Reading a Nanobody's Interface with a Quinoa Cystatin

The target is a cystatin domain-containing protein from Chenopodium quinoa, possibly a single domain of it: MSSSAQQKNIPKGRIPVDPKDPKIQEVAPWAVAEYDKEQGKHLVYVRTLKAEREDMCGSTRYFIDLEASDDCKINKYYAQVLEIVCQTPTKKLEEFKQQGNAPIPVAN

The starting binder is a nanobody: EVQLVESGGGLVQPGGSLRLSCAASGRTSDLDEMAWFRQAPGQEREFVAGIIVDTGFTLYADSVRGRFTNSRDNSKNTLYLQMNSLRAEDTAVYYCAASSGFTEDDPFNEDDMDYWGQGTLVTVSS

In silico complex, binder last:
């Protein structure tokens, strides 16, 4: 049951991660580059605004609010990345989408 | 706290160049954004150039793109603005600004800047 109408789903087991954590600094730029490769856009990673992780058996899912530049403008994006231990490739981009003019959702 | 001190302003002829410096001191390790703004007489203050401290990514206002270069000296916490091909319209007081912590607004939003310098005057006149 959500605590408010504007807060739809904060999955249990999500742990906040420092945006400057070395793992986030690895995964977030990777997600931008992977999306850029798939879409043929000219995106440059700018910084991470917020990050969470969900630990699972043999894998970790990351939920990342980030900024990236498209041309000469900085836009906000959401990226979801699954990292799987003992697999190649070890990362899979599950979702990448641009946040509109609305504020980046607080995904706690 | 963080203190910002601008320097390098002065009088220059059209087509000339000038380099502004903004020295940051204090608790500078928490800074996330640094930027230059300018205010011409009788006008609102406007964004000129900004830099994301952690990544070095830079953004420029359309009016200065290609003429101004924003850069930062990591070892001295000093932001530089190299201004080339100066025009009369660039005459303004130039302010250095910085913020610590991310905001929900767009980067380099004037209202989100935590620290401001006192400004340095640039006059472009023949």
């Amino acid at each position: 049951m959500s605590s408010s109408a504007q807060q739809k789903n904060i999955p249990k087991g999500r742990i906040p991660v420092d945006p400057k954590d070395p793992k986030i600094q690895e995964v977030a730029p990777w997600a931008v580059a992977e999306y850029d490769k798939e879409q043929g856009k000219h995106l440059v990673y700018v910084r991470t605004l917020k990050a969470e992780r969900e630990d699972m058996c043999g894998s970790t899912r990351y939920f990342i609010d980030l900024e990236a530049s498209d041309d000469c403008k900085i836009n906000k994006y959401y990226a979801q990345v699954l990292e799987i231990v003992c697999q190649t490739p070890t990362k899979k981009l599950e979702e990448f989408k641009q946040q509109g003019n609305a504020p980046i959702p607080v995904a706690n | 706290e963080v203190q910002l001190v601008e320097s390098g302003g002065g009088l220059v002829q059209p087509g000339g160049s000038l380099r502004l410096s903004c020295a940051a001191s204090g608790r500078t390790s928490d800074l996330d954004e640094m930027a230059w703004f300018r205010q011409a007489p009788g006008q609102e203050r406007e964004f000129v150039a900004g830099i994301i401290v952690d990544t070095g990514f830079t953004l420029y206002a359309d009016s200065v793109r290609g003429r101004f270069t924003n850069s930062r000296d990591n070892s001295k916490n000093t932001l530089y603005l190299q201004m080339n091909s100066l025009r009369a319209e660039d005459t303004a007081v130039y302010y250095c600004a910085a913020s610590s912590g991310f905001t929900e607004d767009d980067p380099f939003n004037e209202d989100d800047m935590d620290y401001w310098g006192q400004g340095t005057l640039v006059t472009v006149s023949s």

The site lies on the target's strands, where Val44, Val46, Leu49 and Ile74 offer nonpolar surface beside charged Arg47, Glu67 and Lys76, with Lys20 on a nearby loop. Numbering runs sequentially along each chain rather than by an antibody scheme. All structures and binding effects here are computed, not measured.

Each variant is compared with the parent, the best design so far, and every change is in the binder.

What happens with asparagine in place of Phe57 and valine in place of Leu59, both in CDR2?

Prediction: The modelled interface deteriorates sharply. Phe57 lies against the target's Val44, Val46, Ser69 and Ile74, and Leu59 against its Cys72 and Ile74. The variant has no reliable placement, perhaps because smaller side chains leave this largely nonpolar patch uncovered.

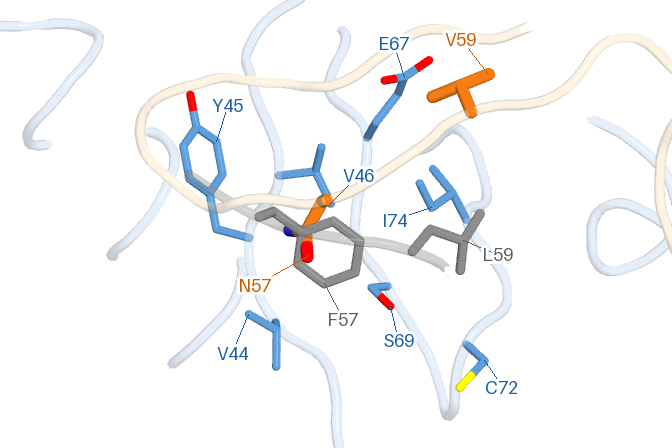
Asn57 and Val59 near target Val44, Val46, Cys72 and Ile74, with old side chains gray, new ones orange and target residues blue. Only one of the repeated predictions is pictured each time, with dashes for its possible hydrogen bonds; the text counts only contacts that most of the models share.

What about serine in place of Asp54, in CDR2?

Prediction: Predicted binding is essentially unchanged. Aspartate forms a salt bridge with the target's Lys20, whereas serine only grazes its Arg47. That bridge seems dispensable, and the parent stays.

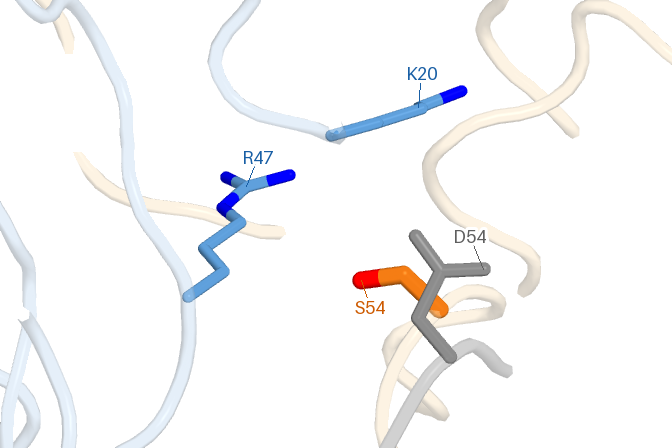
Serine replacing Asp54, with target Lys20 and Arg47.

How does the binder fare with lysine in place of Glu33, in CDR1, and arginine in place of Phe57?

Prediction: It is far less likely to bind, by the model, and its position becomes uncertain. Glu33 pairs with the target's Arg47, which lysine could repel, while arginine brings charge to Phe57's nonpolar patch. Either could be responsible.

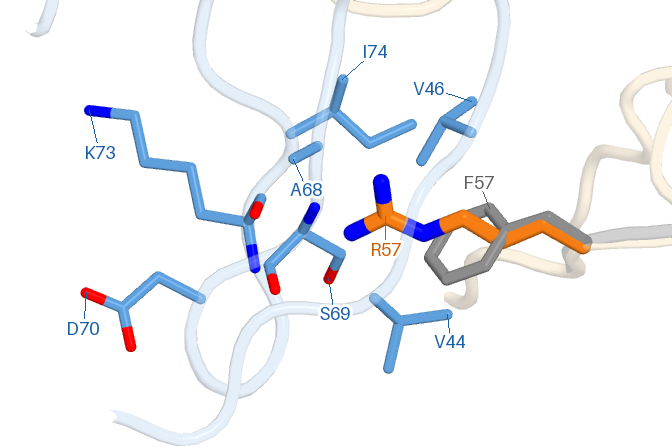
Arg57 laid onto the parent's pose, near target Val44, Val46, Ser69 and Ile74.

In CDR3, what follows from leucine in place of Phe102 and proline in place of Asp106?

Prediction: Predicted affinity rises, and this variant becomes the parent. Phe102 touches the target's Leu49, while leucine reaches both Leu49 and Arg47. Position 106 trades a salt bridge with target Lys76 for contact with target Pro103. Better nonpolar fit or a stiffer loop may help, but the changes are not tested separately.

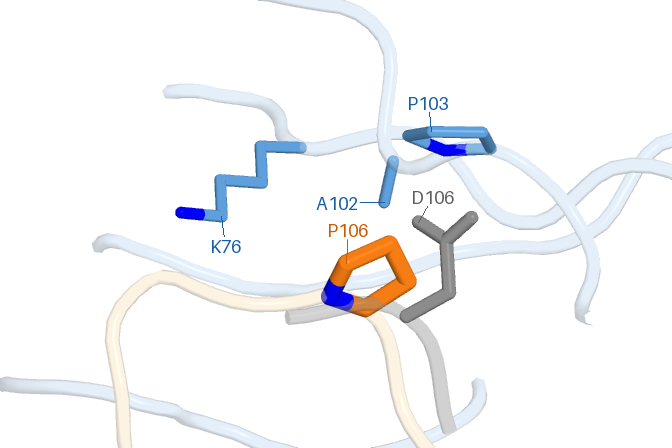
Proline replacing Asp106, with target Lys76, Ala102 and Pro103.

Now suppose tryptophan in place of Leu59, phenylalanine in place of Leu102 and aspartate in place of Pro107?

Prediction: Computed binding goes down steeply, with no dependable pose. In this parent, Leu59 meets target Pro105, Leu102 meets target Arg47 and Leu49, and Pro107 rests on target Glu67 and Ile74. Aspartate may repel Glu67, and tryptophan may crowd its neighbours. Phe102 is the starting residue, so it is an unlikely sole cause.

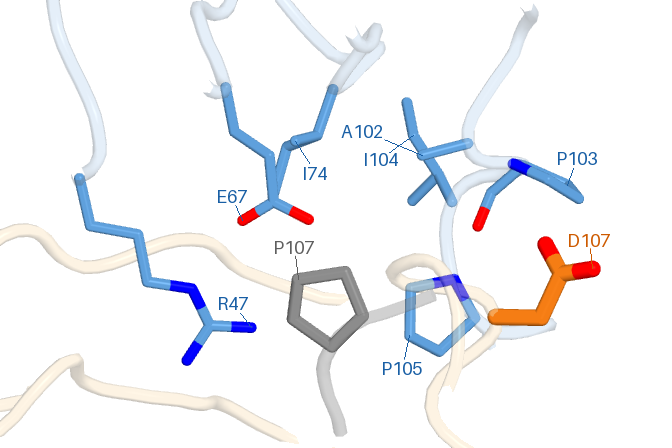
Asp107 laid onto the parent's pose, near target Arg47, Glu67 and Ile74.

What of lysine in place of Glu33 together with phenylalanine in place of Ile52, in CDR2?

Prediction: Predicted binding is greatly reduced, and the complex cannot be placed with confidence. Glu33 and Ile52 both meet the target's Arg47, and Ile52 also touches its Val46. Charge reversal is again a suspect, but so is a ring too bulky for isoleucine's space.

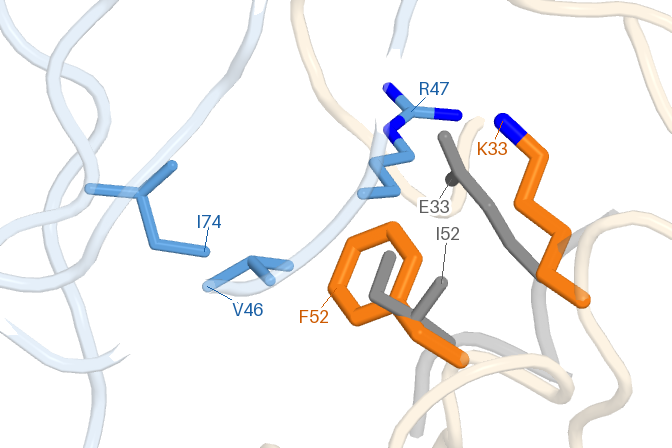
Phe52 and Lys33, with target Val46, Arg47 and Ile74.

Where do phenylalanine in place of Thr55, in CDR2, and glutamate in place of Pro107 lead?

Prediction: Predicted affinity falls steeply, leaving the pose unresolved. Thr55 sits against target Tyr45, Val46 and Arg47 and hydrogen-bonds to the Val46 backbone. Phenylalanine has no hydroxyl to offer, and glutamate would bring like charge toward target Glu67. Both are plausible liabilities.

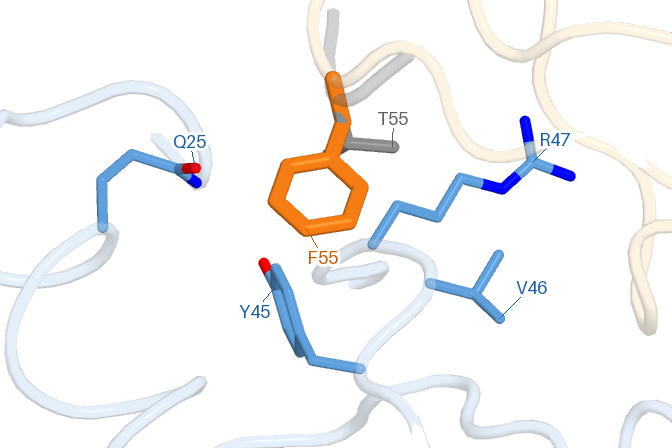
Phe55 laid onto the parent's pose, near target Tyr45, Val46 and Arg47.

And serine in place of Thr55?

Prediction: The modelled interface improves, giving a new parent. Serine keeps the hydrogen bond to the target's Val46 backbone and the contact with its Tyr45, while shedding threonine's other packing. Elsewhere, binder Phe47 gains contact with target Val106, and binder Asp62 with target Asn108. Dropping a methyl group while keeping the hydroxyl may let the binder settle more comfortably.

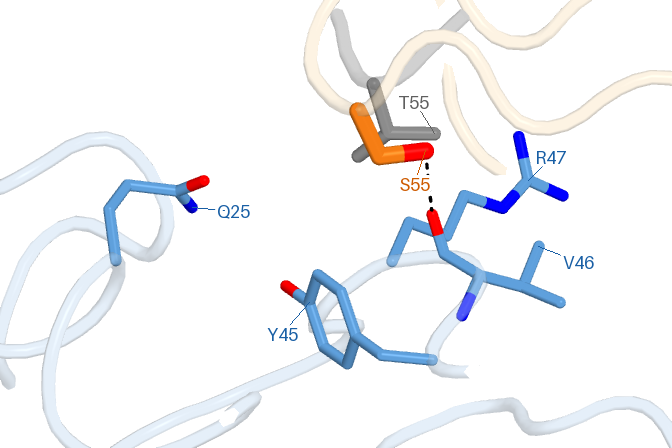
Serine replacing Thr55, with target Gln25, Tyr45, Val46 and Arg47.

What results from tyrosine in place of Asp32, in CDR1, leucine in place of Ile52 and valine in place of Pro106?

Prediction: Computed binding drops heavily, and no trustworthy arrangement emerges. Tyrosine cannot make Asp32's salt bridge to target Lys20, leucine reshapes the side chain facing target Val46 and Arg47, and valine removes the ring lying on target Ala102 and Pro103. Their shares cannot be separated.

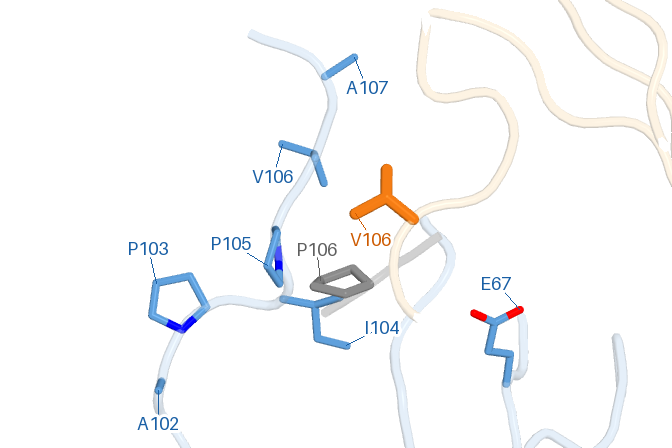
Valine replacing Pro106, near target Glu67, Ala102 and Pro103.

How about tryptophan in place of Phe57 and valine in place of Phe108, in CDR3?

Prediction: The variant is much less likely to bind, by the model, and lacks a settled pose. Tryptophan may be too large for the patch around target Val44, Val46 and Ile74. Phe108 only brushes target Pro105, although it could be supporting its own loop.

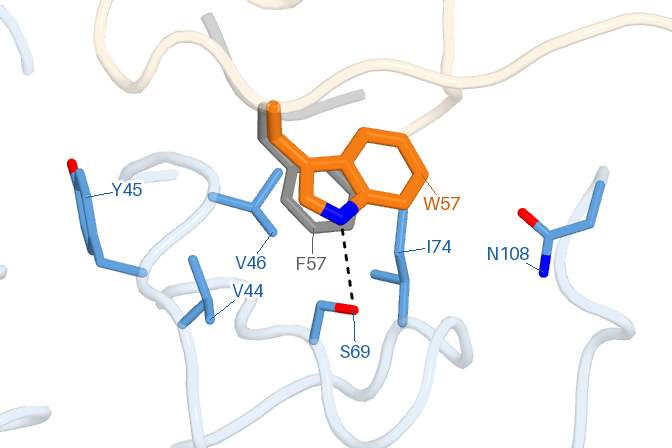
Tryptophan replacing Phe57, near target Val44, Val46, Ser69 and Ile74.

What happens with asparagine in place of both Leu102 and Phe108?

Prediction: The modelled interface deteriorates severely, with the binder's placement in doubt. A polar amide probably suits target Leu49 and the hydrocarbon part of Arg47 less well than Leu102 does. Losing Phe108, despite its faint contact, may also matter.

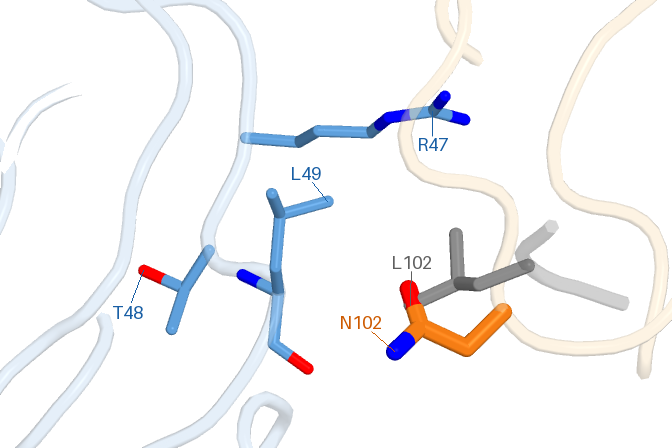
Asn102 laid onto the parent's pose, near target Arg47, Thr48 and Leu49.

What does isoleucine in place of Thr58, in CDR2, do?

Prediction: Computed binding holds about level, so the parent stays. Neither side chain touches the target consistently. The contacts of binder Phe47 and Asp62 disappear, suggesting that they contribute little.

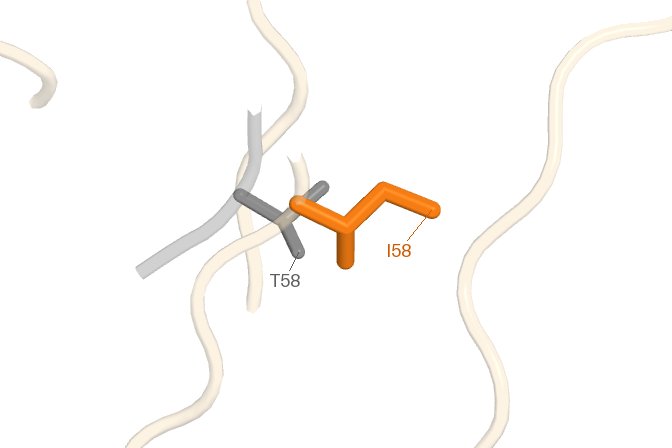
Isoleucine replacing Thr58, with no target residue close enough to draw.

What about leucine in place of Ile52, glutamine in place of Phe57 and glycine in place of Asn109, in CDR3?

Prediction: Predicted binding is much reduced, and no pose is convincing. Ile52 and Phe57 both cover target Val46, so altering their shape and polarity may undo the central packing. Asn109 has no lasting target contact, though glycine could loosen its loop.

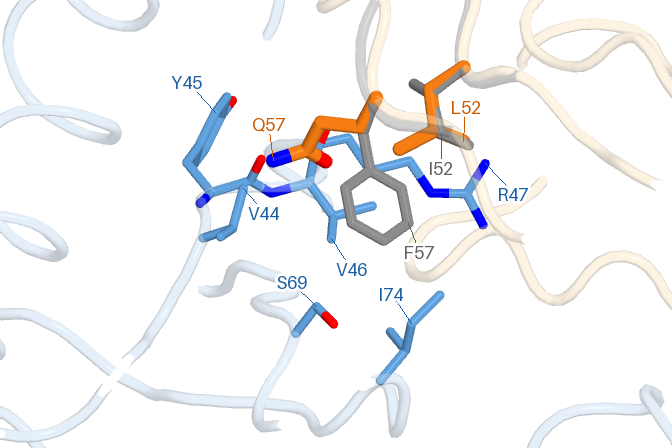
Gln57 and Leu52 laid onto the parent's pose, near target Val44, Val46, Arg47 and Ile74.

And leucine in place of Ser99, in CDR3?

Prediction: Predicted affinity scarcely moves, and the parent is retained. Neither residue makes a persistent target contact, and binder Asp62 loses its touch on target Asn108 at no evident cost.

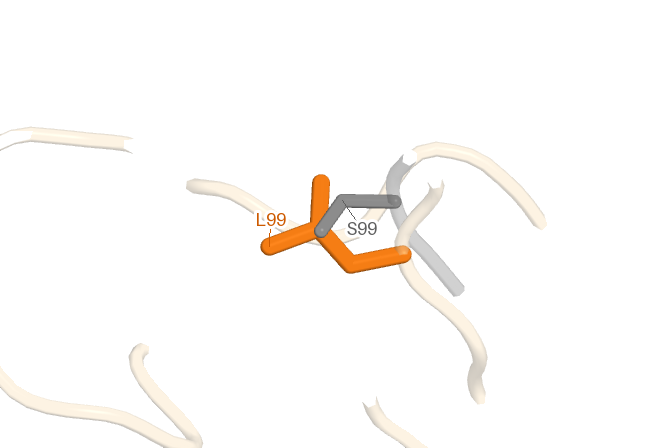
Leucine replacing Ser99, with no target residue near enough to show.

What follows from glycine in place of Ser55 and proline in place of Phe57?

Prediction: Computed binding goes down sharply, without a reliable pose. Glycine removes the hydroxyl near the target's Val46 backbone, while proline removes the aromatic ring over its Val44 and Ile74 and may distort CDR2.

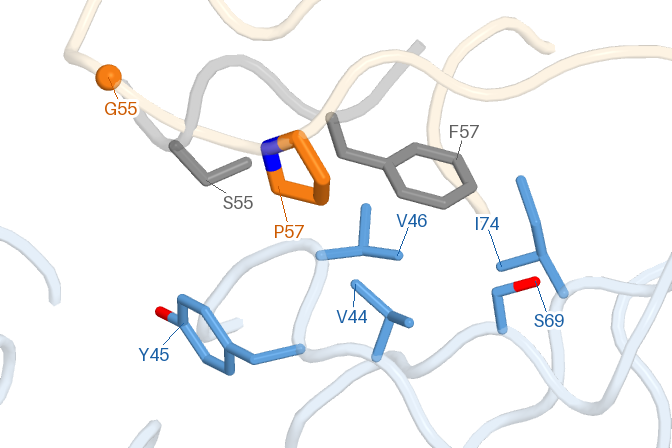
Pro57 and Gly55, with target Val44, Tyr45, Val46 and Ile74.

What does glycine in place of Ser55 do alone?

Prediction: Predicted affinity falls a long way. The hydrogen bond to target Val46 and the contact with target Tyr45 vanish, as do binder Asp54's salt bridge and the contacts of binder Phe47 and Asp62. Since threonine and serine both serve here, the hydroxyl probably anchors the loop, though glycine's flexibility may add to the loss.

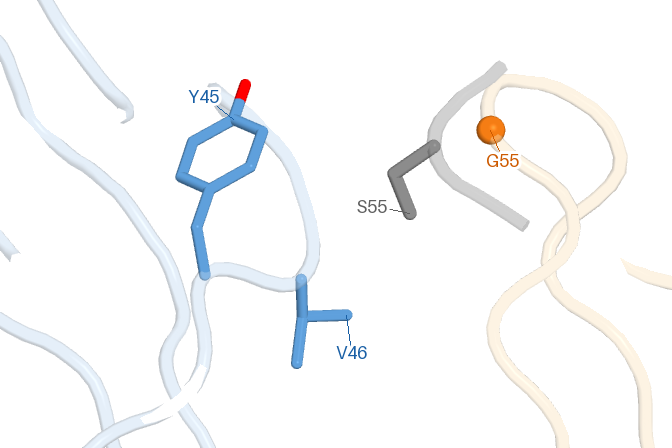
Glycine replacing Ser55, with target Tyr45 and Val46.

How do leucine in place of Phe57 and lysine in place of Pro106 fare?

Prediction: The modelled interface deteriorates greatly, and its geometry is uncertain. Leucine is nonpolar but may not span the target's Val44, Val46, Ser69 and Ile74 as the ring does. Lysine puts a flexible, charged chain where proline meets target Ala102 and Pro103, so either change could be the cause.

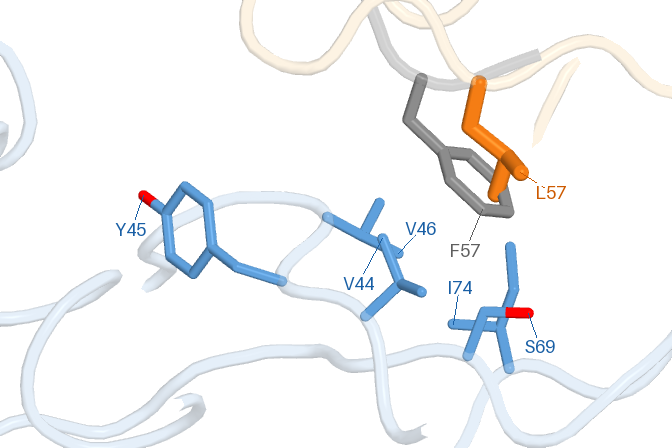
Leucine replacing Phe57, near target Val44, Val46, Ser69 and Ile74.

What happens with leucine in place of Asp54, isoleucine in place of Thr58 and leucine in place of Ser99?

Prediction: Predicted binding is improved, and the variant becomes the parent. Leu54 exchanges the salt bridge for packing against target Lys20 and Gln25, presumably along their hydrocarbon portions. Ile58 and Leu99 make no steady target contact and are each neutral alone, which points to Leu54, although it is never tested by itself. The gain comes despite losing the contacts of binder Phe47 and Asp62 and a backbone hydrogen bond from binder Glu104 to target Lys76.

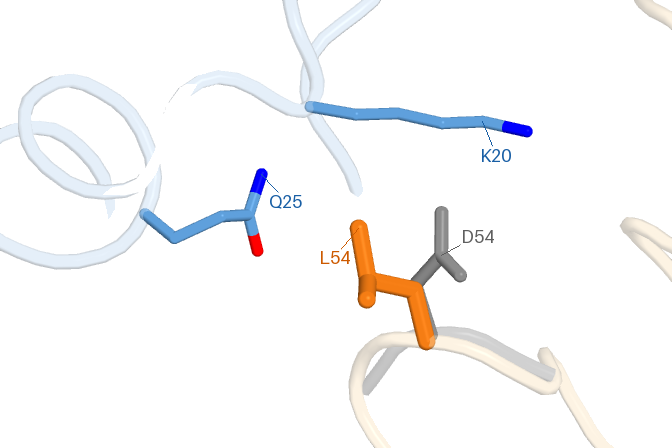
Leucine replacing Asp54, with target Lys20 and Gln25.

This variant is the best overall, with a confidently modelled interface and predicted binding far above the start. It carries Leu54, Ser55, Ile58, Leu99, Leu102 and Pro106: EVQLVESGGGLVQPGGSLRLSCAASGRTSDLDEMAWFRQAPGQEREFVAGIIVLSGFILYADSVRGRFTNSRDNSKNTLYLQMNSLRAEDTAVYYCAALSGLTEDPPFNEDDMDYWGQGTLVTVSS

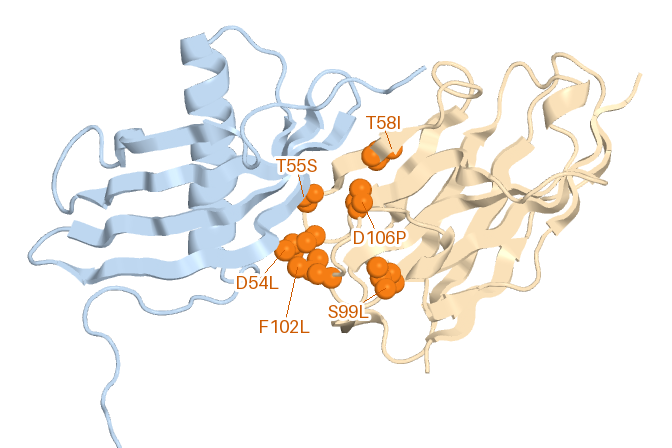
The whole final complex, target pale blue and binder pale orange, with side chains that differ from the start as orange spheres.

So what does this target want? The predictions favor a small hydroxyl side chain at binder position 55, serine over threonine, hydrogen-bonded to the target's Val46 backbone. Around it they favor nonpolar cover: Ile52 on target Val46 and Arg47, Phe57 across target Val44, Val46, Ser69 and Ile74, Leu59 on target Cys72, and Pro107 on target Arg47, Glu67 and Ile74. Leu102 beside target Leu49, Pro106 and Leu54 beside target Lys20 and Gln25 each arrive in an improved combination. Binder Asp32 and Glu33 keep their salt bridges to target Lys20 and Arg47, while those from positions 54 and 106 appear expendable.

The predictions weigh most clearly against glycine at 55. They also disfavor replacing Phe57, Ile52 or Phe108, lysine at 33 and an acid at 107, though these warnings all come from variants with several changes.